The target was the aspartate carbamoyltransferase regulatory subunit C-terminal domain-containing protein from Candidatus Marsarchaeota.

Target sequence: MENVTVVLHTQKIEPVLKLLENSEATIQKKQQEVRITLKQAPNELLLKILLLYEDAKFYVDSEEFTPEFPGVLSGFMNCPNANCVTSQPREPVKPEFVVVRKSPPLLQCSYCGRYVPKEAITPELLTLKRFVPPW

Starting minibinder, 93 residues: SRARLRRVRRRIAEATRKARANHRALGLARELDRLVREGSQAELRRFAEAVFEREARRYGGGSEAEQERLRELRTNGMLLLHYRRRAEELEAQ

Predicted starting complex, target first:
Amino acid sequence: MENVTVVLHTQKIEPVLKLLENSEATIQKKQQEVRITLKQAPNELLLKILLLYEDAKFYVDSEEFTPEFPGVLSGFMNCPNANCVTSQPREPVKPEFVVVRKSPPLLQCSYCGRYVPKEAITPELLTLKRFVPPW
Amino acid sequence: SRARLRRVRRRIAEATRKARANHRALGLARELDRLVREGSQAELRRFAEAVFEREARRYGGGSEAEQERLRELRTNGMLLLHYRRRAEELEAQ
Repeated sequence: MENVTVVLHTQKIEPVLKLLENSEATIQKKQQEVRITLKQAPNELLLKILLLYEDAKFYVDSEEFTPEFPGVLSGFMNCPNANCVTSQPREPVKPEFVVVRKSPPLLQCSYCGRYVPKEAITPELLTLKRFVPPW
Repeated sequence: SRARLRRVRRRIAEATRKARANHRALGLARELDRLVREGSQAELRRFAEAVFEREARRYGGGSEAEQERLRELRTNGMLLLHYRRRAEELEAQ
């Protein structure tokens, strides 16, 4: 596994720090950018960073790449609709979203149909709440 | 476990009843019944998504009650798919 470098053009990094709580990350702050070196960078983590920082740049061995959205994201983000079945503790289903559009990102909840544009995505939504045991 | 499979089958029956009621109001109960009996998971998913999109176009910007009915329609179809998949997995164990 190769290290991934993430470059953010902002000093406002509190959202990404929350995503990195369980990651081995080295953070270098400069005047106009923040560089984050990640020892292990699953694609879903990179996608979450991209959703919070649309200008984020990603590099492996100095080669720029863009993480790819799959067609469906399961167990990735909470639905913002509090009435969604996936927000109900009695129903053992994980949140699931169809990626309706990749650029700019537009997600649609598989269950309640709520459309979620990237502007509505918060660090709190990207932190899954309780694990619902599988049946 | 046999207990888990019984719970999942009860959830299938409940989701099917609710989905059928949603689709009866739209004149689509026969199509749903056929797909439940004969359709693949992919066919059922495509149907649930297509019906939702059709009704969303009809009621674009509709009342809160219309929006809630749309959410229920999609939810019940997707729950049916979820629990049928889960039952198949449990039966294969």

Every structure and binding effect described here was predicted by computation, not measured.

## Round 1: L79F

L79F was predicted to weaken binding greatly. Leu79, on binder helix 4, had rested against target Val85, Glu91 and Tyr111, whereas the phenylalanine variant gave no reliable bound structure. A rigid ring may have been the wrong shape for that space. The starting design remained the baseline.

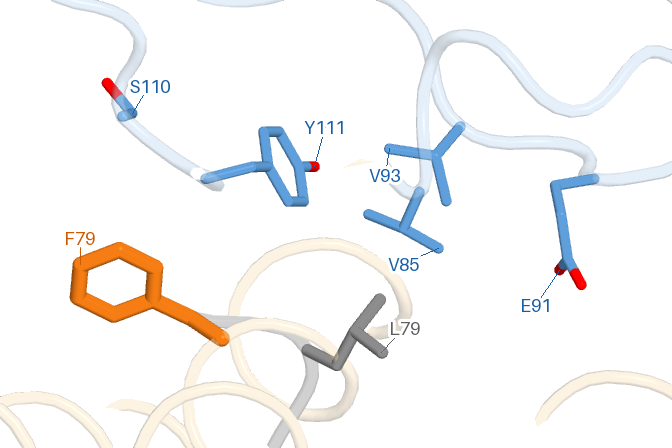
L79F, with the old side chain in gray, the new one in orange, and target residues including Val85, Glu91 and Tyr111 in blue. Dashes in these pictures mark polar contacts in a single prediction; some don't hold up in repeat predictions, and the text doesn't count them.

## Round 2: R86N

As a variant of the baseline, R86N was a much weaker predicted binder. Arg86 on helix 4 had lain against target Trp135 and hydrogen-bonded to its backbone. With asparagine, the binder could not be placed with confidence, perhaps because the short amide lacked arginine's reach.

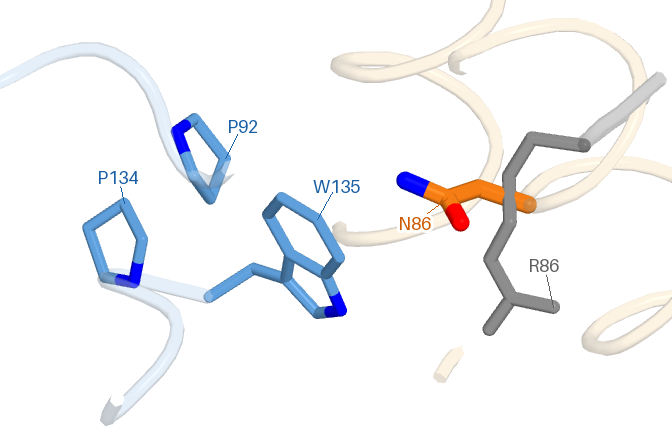
R86N beside target Pro92, Pro134 and Trp135.

## Round 3: E53K

The binder was modified through E53K, and its computed affinity fell. Glu53 on helix 3 had hydrogen-bonded to target Gln108 and Tyr115, while lysine, which cannot accept such bonds, found no lasting partner. Binder Arg45 also let go of target Glu96 and Ser110, and binder Phe52 left target Gly113, suggesting that helix 3 had loosened more widely.

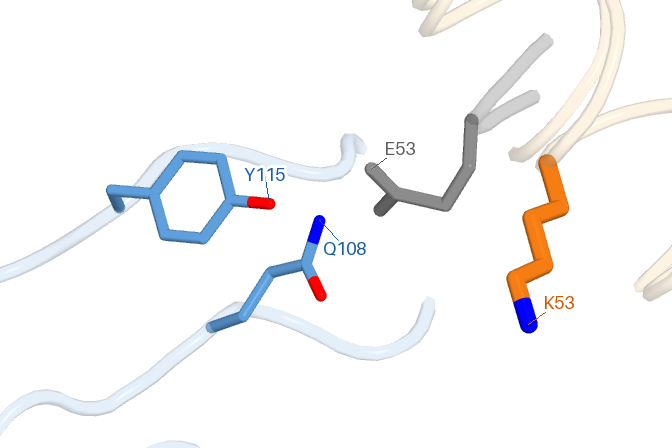
E53K with target Gln108 and Tyr115.

## Round 4: R11K

With R11K on the binder, predicted affinity decreased sharply relative to the baseline. Lysine at this helix 1 position kept the salt bridge to target Glu91 and the contact with Trp135, but lost arginine's hydrogen bond to the target's Arg90 backbone. Helix 3 also lost contacts with target Gln108, Ser110 and Gly113. Positive charge alone was apparently not enough.

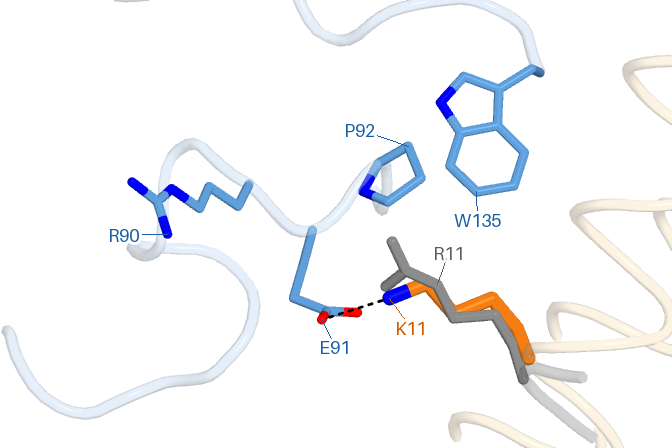
R11K near target Arg90, Glu91 and Trp135.

## Round 5: R4H

Once the binder acquired R4H, the complex was predicted to be more stable. Both arginine and histidine at this helix 1 position touched target Trp135. A compact ring may have suited the indole better than a flexible charged chain, but the contacts did not explain the gain, and binder Arg11 even lost its bond to the target's Arg90 backbone. R4H joined the baseline.

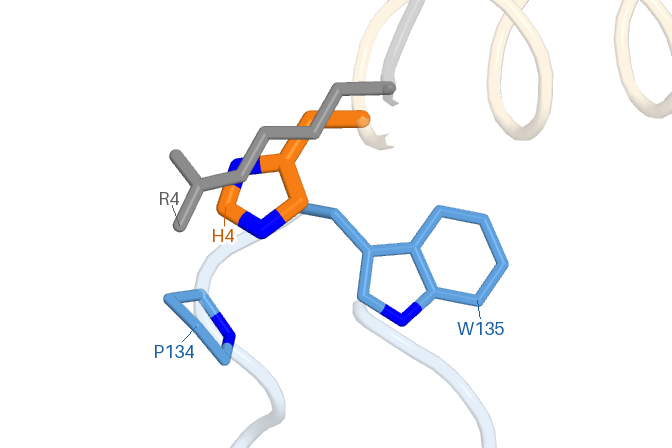
R4H next to target Pro134 and Trp135.

## Round 6: V8L

For V8L, the prediction was weakened binding relative to the new baseline. Val8 on helix 1 had sat against target Trp135, but leucine made no consistent contact. Binder Arg11 left Trp135 and touched target Pro92, while binder Tyr83 picked up target Val93. The extra bulk probably disturbed the fit around the tryptophan.

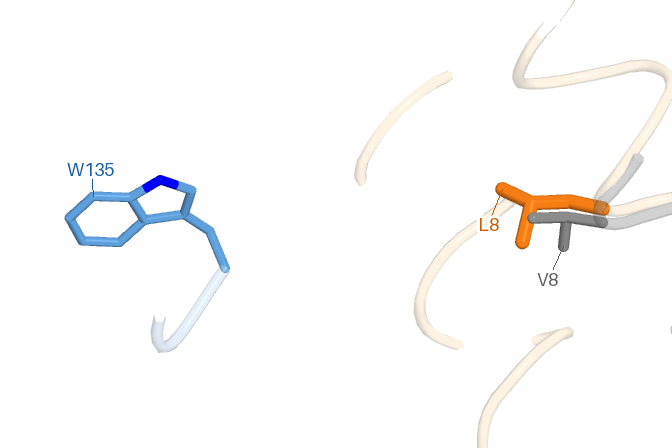
V8L and target Trp135.

## Round 7: T75W

T75W severely weakened predicted binding. Thr75 on helix 4 had nestled against target Val85 and hydrogen-bonded to the Tyr111 backbone through both its side chain and its own backbone. The variant had no dependable docked arrangement. Where main chains approach that closely, there was probably no room for an indole.

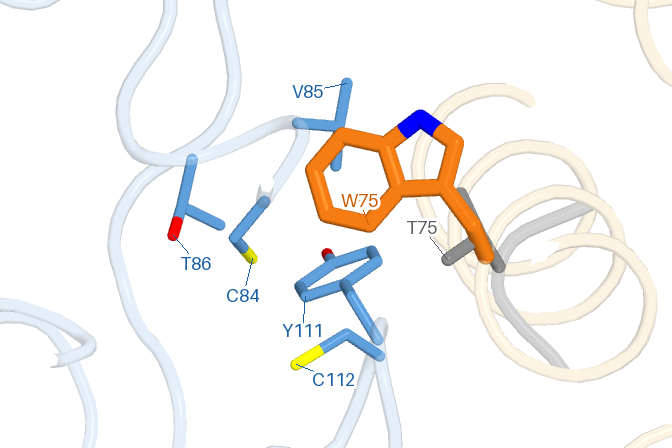
T75W laid onto the earlier design's pose, with target Val85, Tyr111 and Cys112.

## Round 8: E53V

The E53V variant was modelled as a far weaker binder than the baseline. Glu53 in this baseline had hydrogen-bonded to target Tyr115, and valine held on to nothing in its place. Binder Arg74 also lost its bond to the backbone of target Cys109. A short hydrocarbon presumably had neither the reach nor the polarity needed.

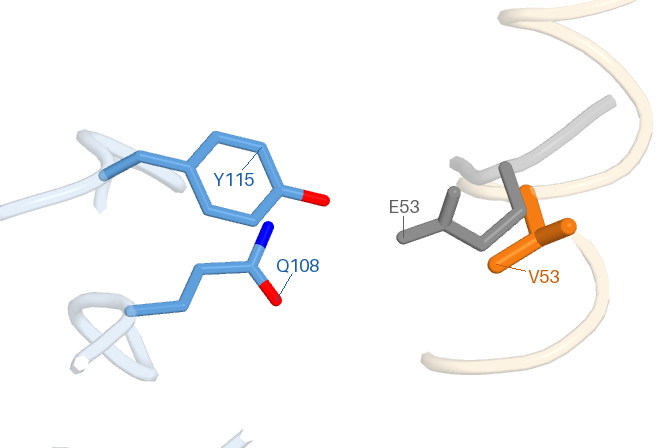
E53V near target Gln108 and Tyr115.

## Round 9: E53F

When E53F was introduced, expected affinity fell steeply. Phenylalanine gave up the hydrogen bond to target Tyr115 and formed no stable contact. Binder Phe52 now touched that tyrosine, but binder Arg45 lost its salt bridge to target Glu96. Taken with lysine and valine, this pointed to the carboxylate as the useful feature at position 53.

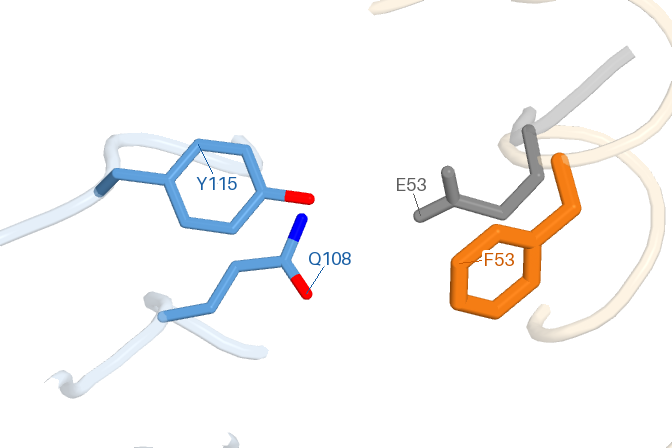
E53F beside target Gln108 and Tyr115.

## Round 10: R86N with His4 present

R86N was tried again, and computed affinity decreased greatly relative to the His4 baseline. Here binder Arg86 had bonded to the backbone of target Pro134 while leaning on Trp135. Asparagine again left the binding mode uncertain, so His4 did not seem to relieve the need for arginine at the target's C-terminus.

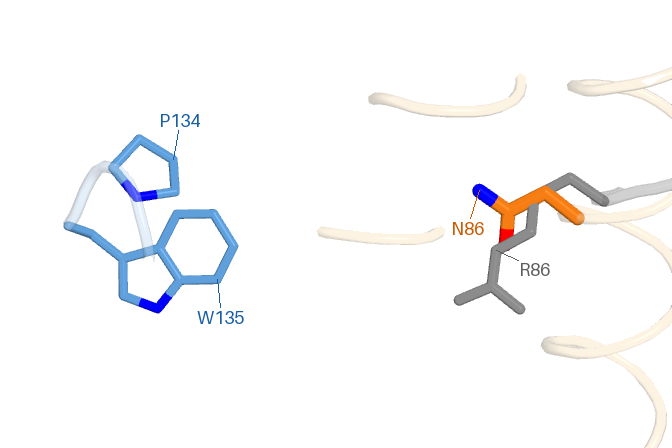
R86N with target Pro134 and Trp135.

## Round 11: L79I

With L79I, the complex was expected to be much less stable. Binder Leu79 had fitted against target Val85 and Tyr111, and its isomer yielded no trustworthy complex. Isoleucine has the same size but branches nearer the backbone and favors helices less, so shape or helix stability may have been the problem.

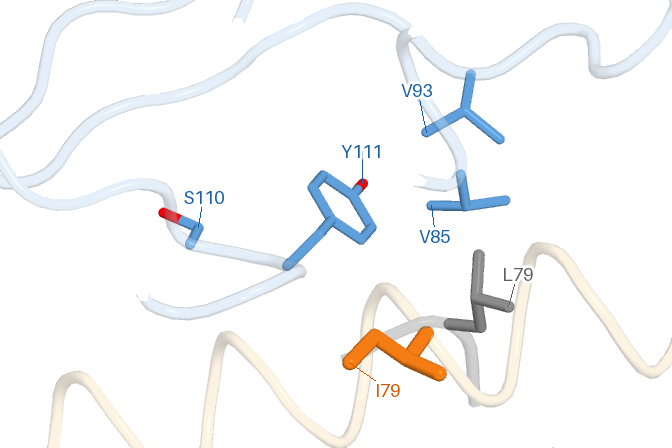
L79I among target Val85, Val93, Ser110 and Tyr111.

## Round 12: R11N

The computed verdict on R11N was greatly weakened binding. Binder Arg11 had paired with target Glu91 and lain against Trp135, while the asparagine variant had no well-defined placement. Being short and neutral, asparagine was unlikely to do either job.

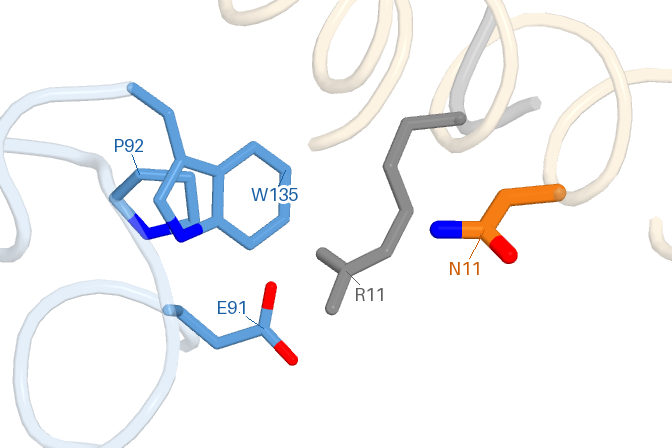
R11N superimposed on the earlier design's pose, with target Glu91, Pro92 and Trp135.

## Round 13: T75L

T75L was predicted to weaken binding drastically. No convincing bound structure emerged. Leucine could in principle have offered a hydrophobic surface to target Val85, but it had no hydroxyl to replace threonine's bond to the target's Tyr111 backbone. As with tryptophan, added bulk and the missing hydroxyl were both plausible causes.

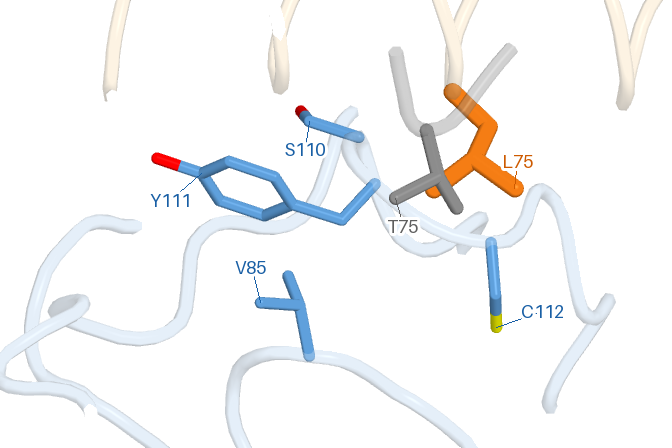
T75L near target Val85, Ser110, Tyr111 and Cys112.

## Round 14: R71S

As a variant of the baseline, R71S was a stronger predicted binder. Arg71 on helix 4 had simply rested on target Cys112. Serine kept that contact and added a hydrogen bond to the cysteine's backbone. Its short hydroxyl-bearing side chain probably suited the close approach and had little flexibility to lose on binding. R71S was carried forward alongside R4H.

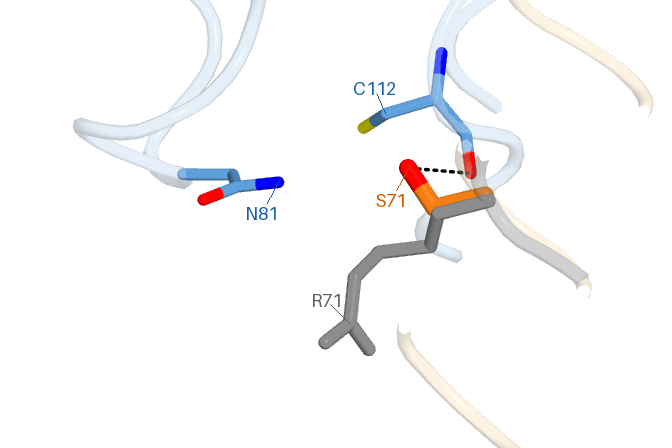
R71S beside target Asn81 and Cys112.

## Round 15: L79W

The binder was altered through L79W, and its modelled affinity fell far below the baseline's. Leucine had contacted target Val85 and Tyr111, but the tryptophan variant could not be positioned reliably. Together with phenylalanine and isoleucine, this suggested that hydrophobicity was insufficient without leucine's shape.

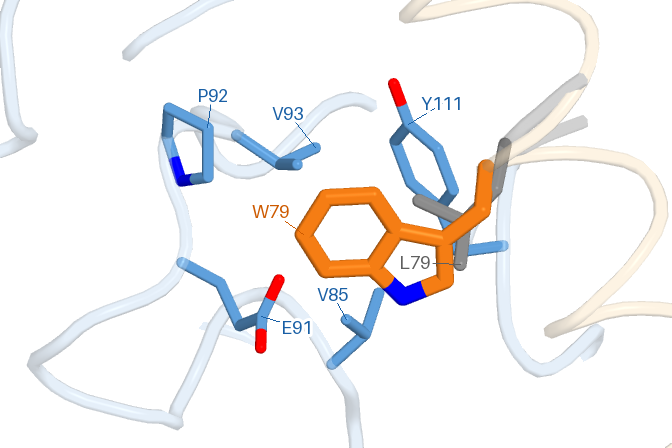
L79W overlaid on the earlier design's pose, with target Val85, Glu91 and Tyr111.

## Round 16: R74K

With R74K on the binder, predicted affinity decreased. Lysine on helix 4 still lay against target Ser110, Tyr111 and Gly113, but arginine's hydrogen bonds to the Cys109 and Ser110 backbone were gone. Binder Arg45 and Phe52 also lost their target contacts. A guanidinium group can span neighboring carbonyls, which lysine's amine probably could not do here.

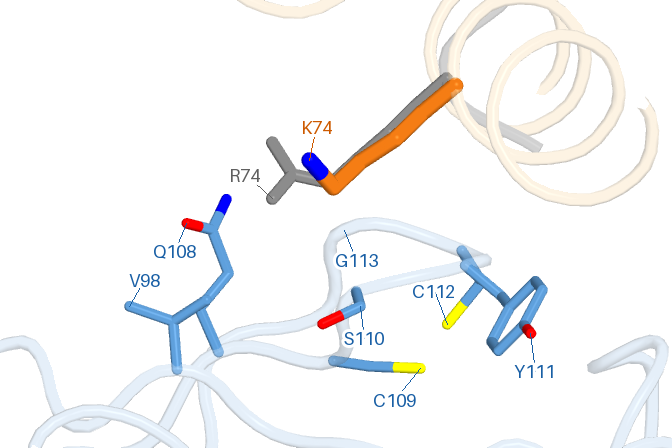
R74K along the target segment from Gln108 to Gly113.

## Round 17: F52Y

Given F52Y, the complex was computed to be less stable. Phe52 on helix 3 had packed against target Gly113, whereas tyrosine only grazed Gly113 and Gln108. Glycine leaves the backbone open for a ring to lie on, and the added hydroxyl may have prevented that close fit.

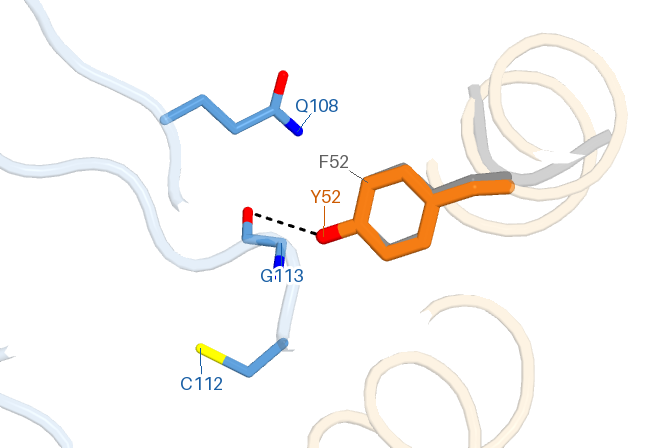
F52Y near target Gln108, Cys112 and Gly113.

## Round 18: R45V

For R45V, the prediction was weaker binding than the baseline. Arg45 on helix 3 had formed a salt bridge with target Glu96 and a hydrogen bond with Ser110, and valine made no persistent contact. Binder Phe52, Ser71 and His82 also lost contacts. Binder Arg11 gained target Arg90 and Pro92, and binder Leu79 gained target Glu91, but these apparently did not compensate.

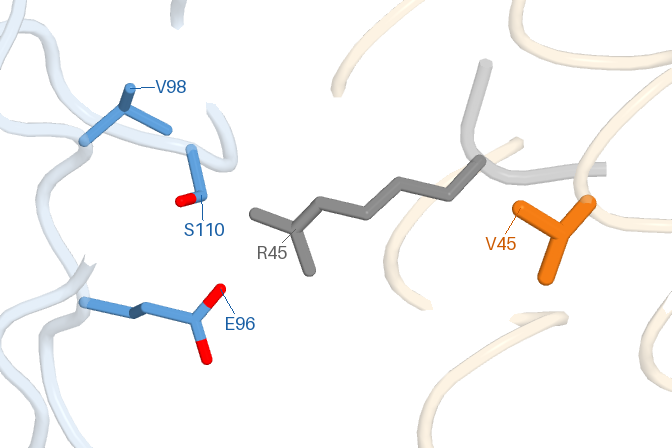
R45V with target Glu96, Val98 and Ser110.

## The resulting design

The best design was R4H/R71S, with far better predicted binding than the start and a confidently modelled interface.

Final sequence: SRAHLRRVRRRIAEATRKARANHRALGLARELDRLVREGSQAELRRFAEAVFEREARRYGGGSEAEQERLSELRTNGMLLLHYRRRAEELEAQ

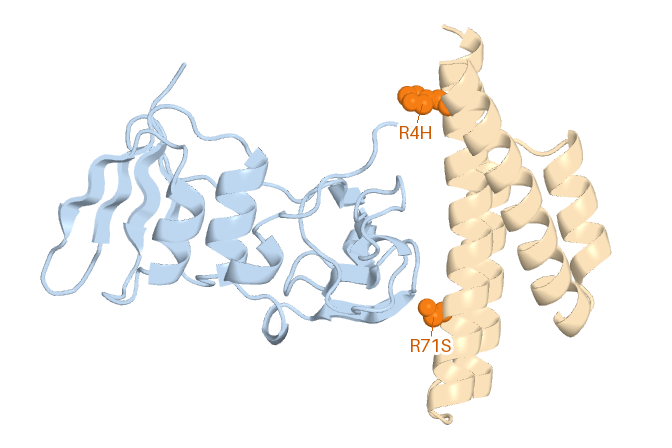
The whole final complex, with the target in pale blue, the binder in pale orange and the R4H/R71S side chains as orange spheres.

## What this target wanted from a binder

The predictions favored a helix 4 that bonded to the target's backbone: Ser71 to Cys112, Arg74 to Cys109 and Ser110, Thr75 to Tyr111, and Arg86 to Pro134 and Trp135. Small hydroxyl-bearing residues suited positions 71 and 75, arginine suited 74 and 86, and leucine at 79 fitted target Val85 and Tyr111. Binder Met78, His82 and Tyr83 also made contact, as did Arg7, but none was varied.

On helix 1, the predictions preferred His4 and a compact Val8 around target Trp135, with Arg11 reaching target Glu91. On helix 3, they preferred Arg45 opposite target Glu96, a plain phenyl ring at 52 over target Gly113, and a carboxylate at 53 for target Gln108 and Tyr115.

They disfavored added bulk at binder positions 8, 52, 75 and 79, shorter residues in place of Arg11, Arg45 or Arg86, and hydrophobic or positive residues at 53. Even conservative swaps, such as lysine at 11 or 74 and isoleucine at 79, cost predicted affinity, so exact shape and hydrogen-bond geometry appeared to matter beyond charge or hydrophobicity alone.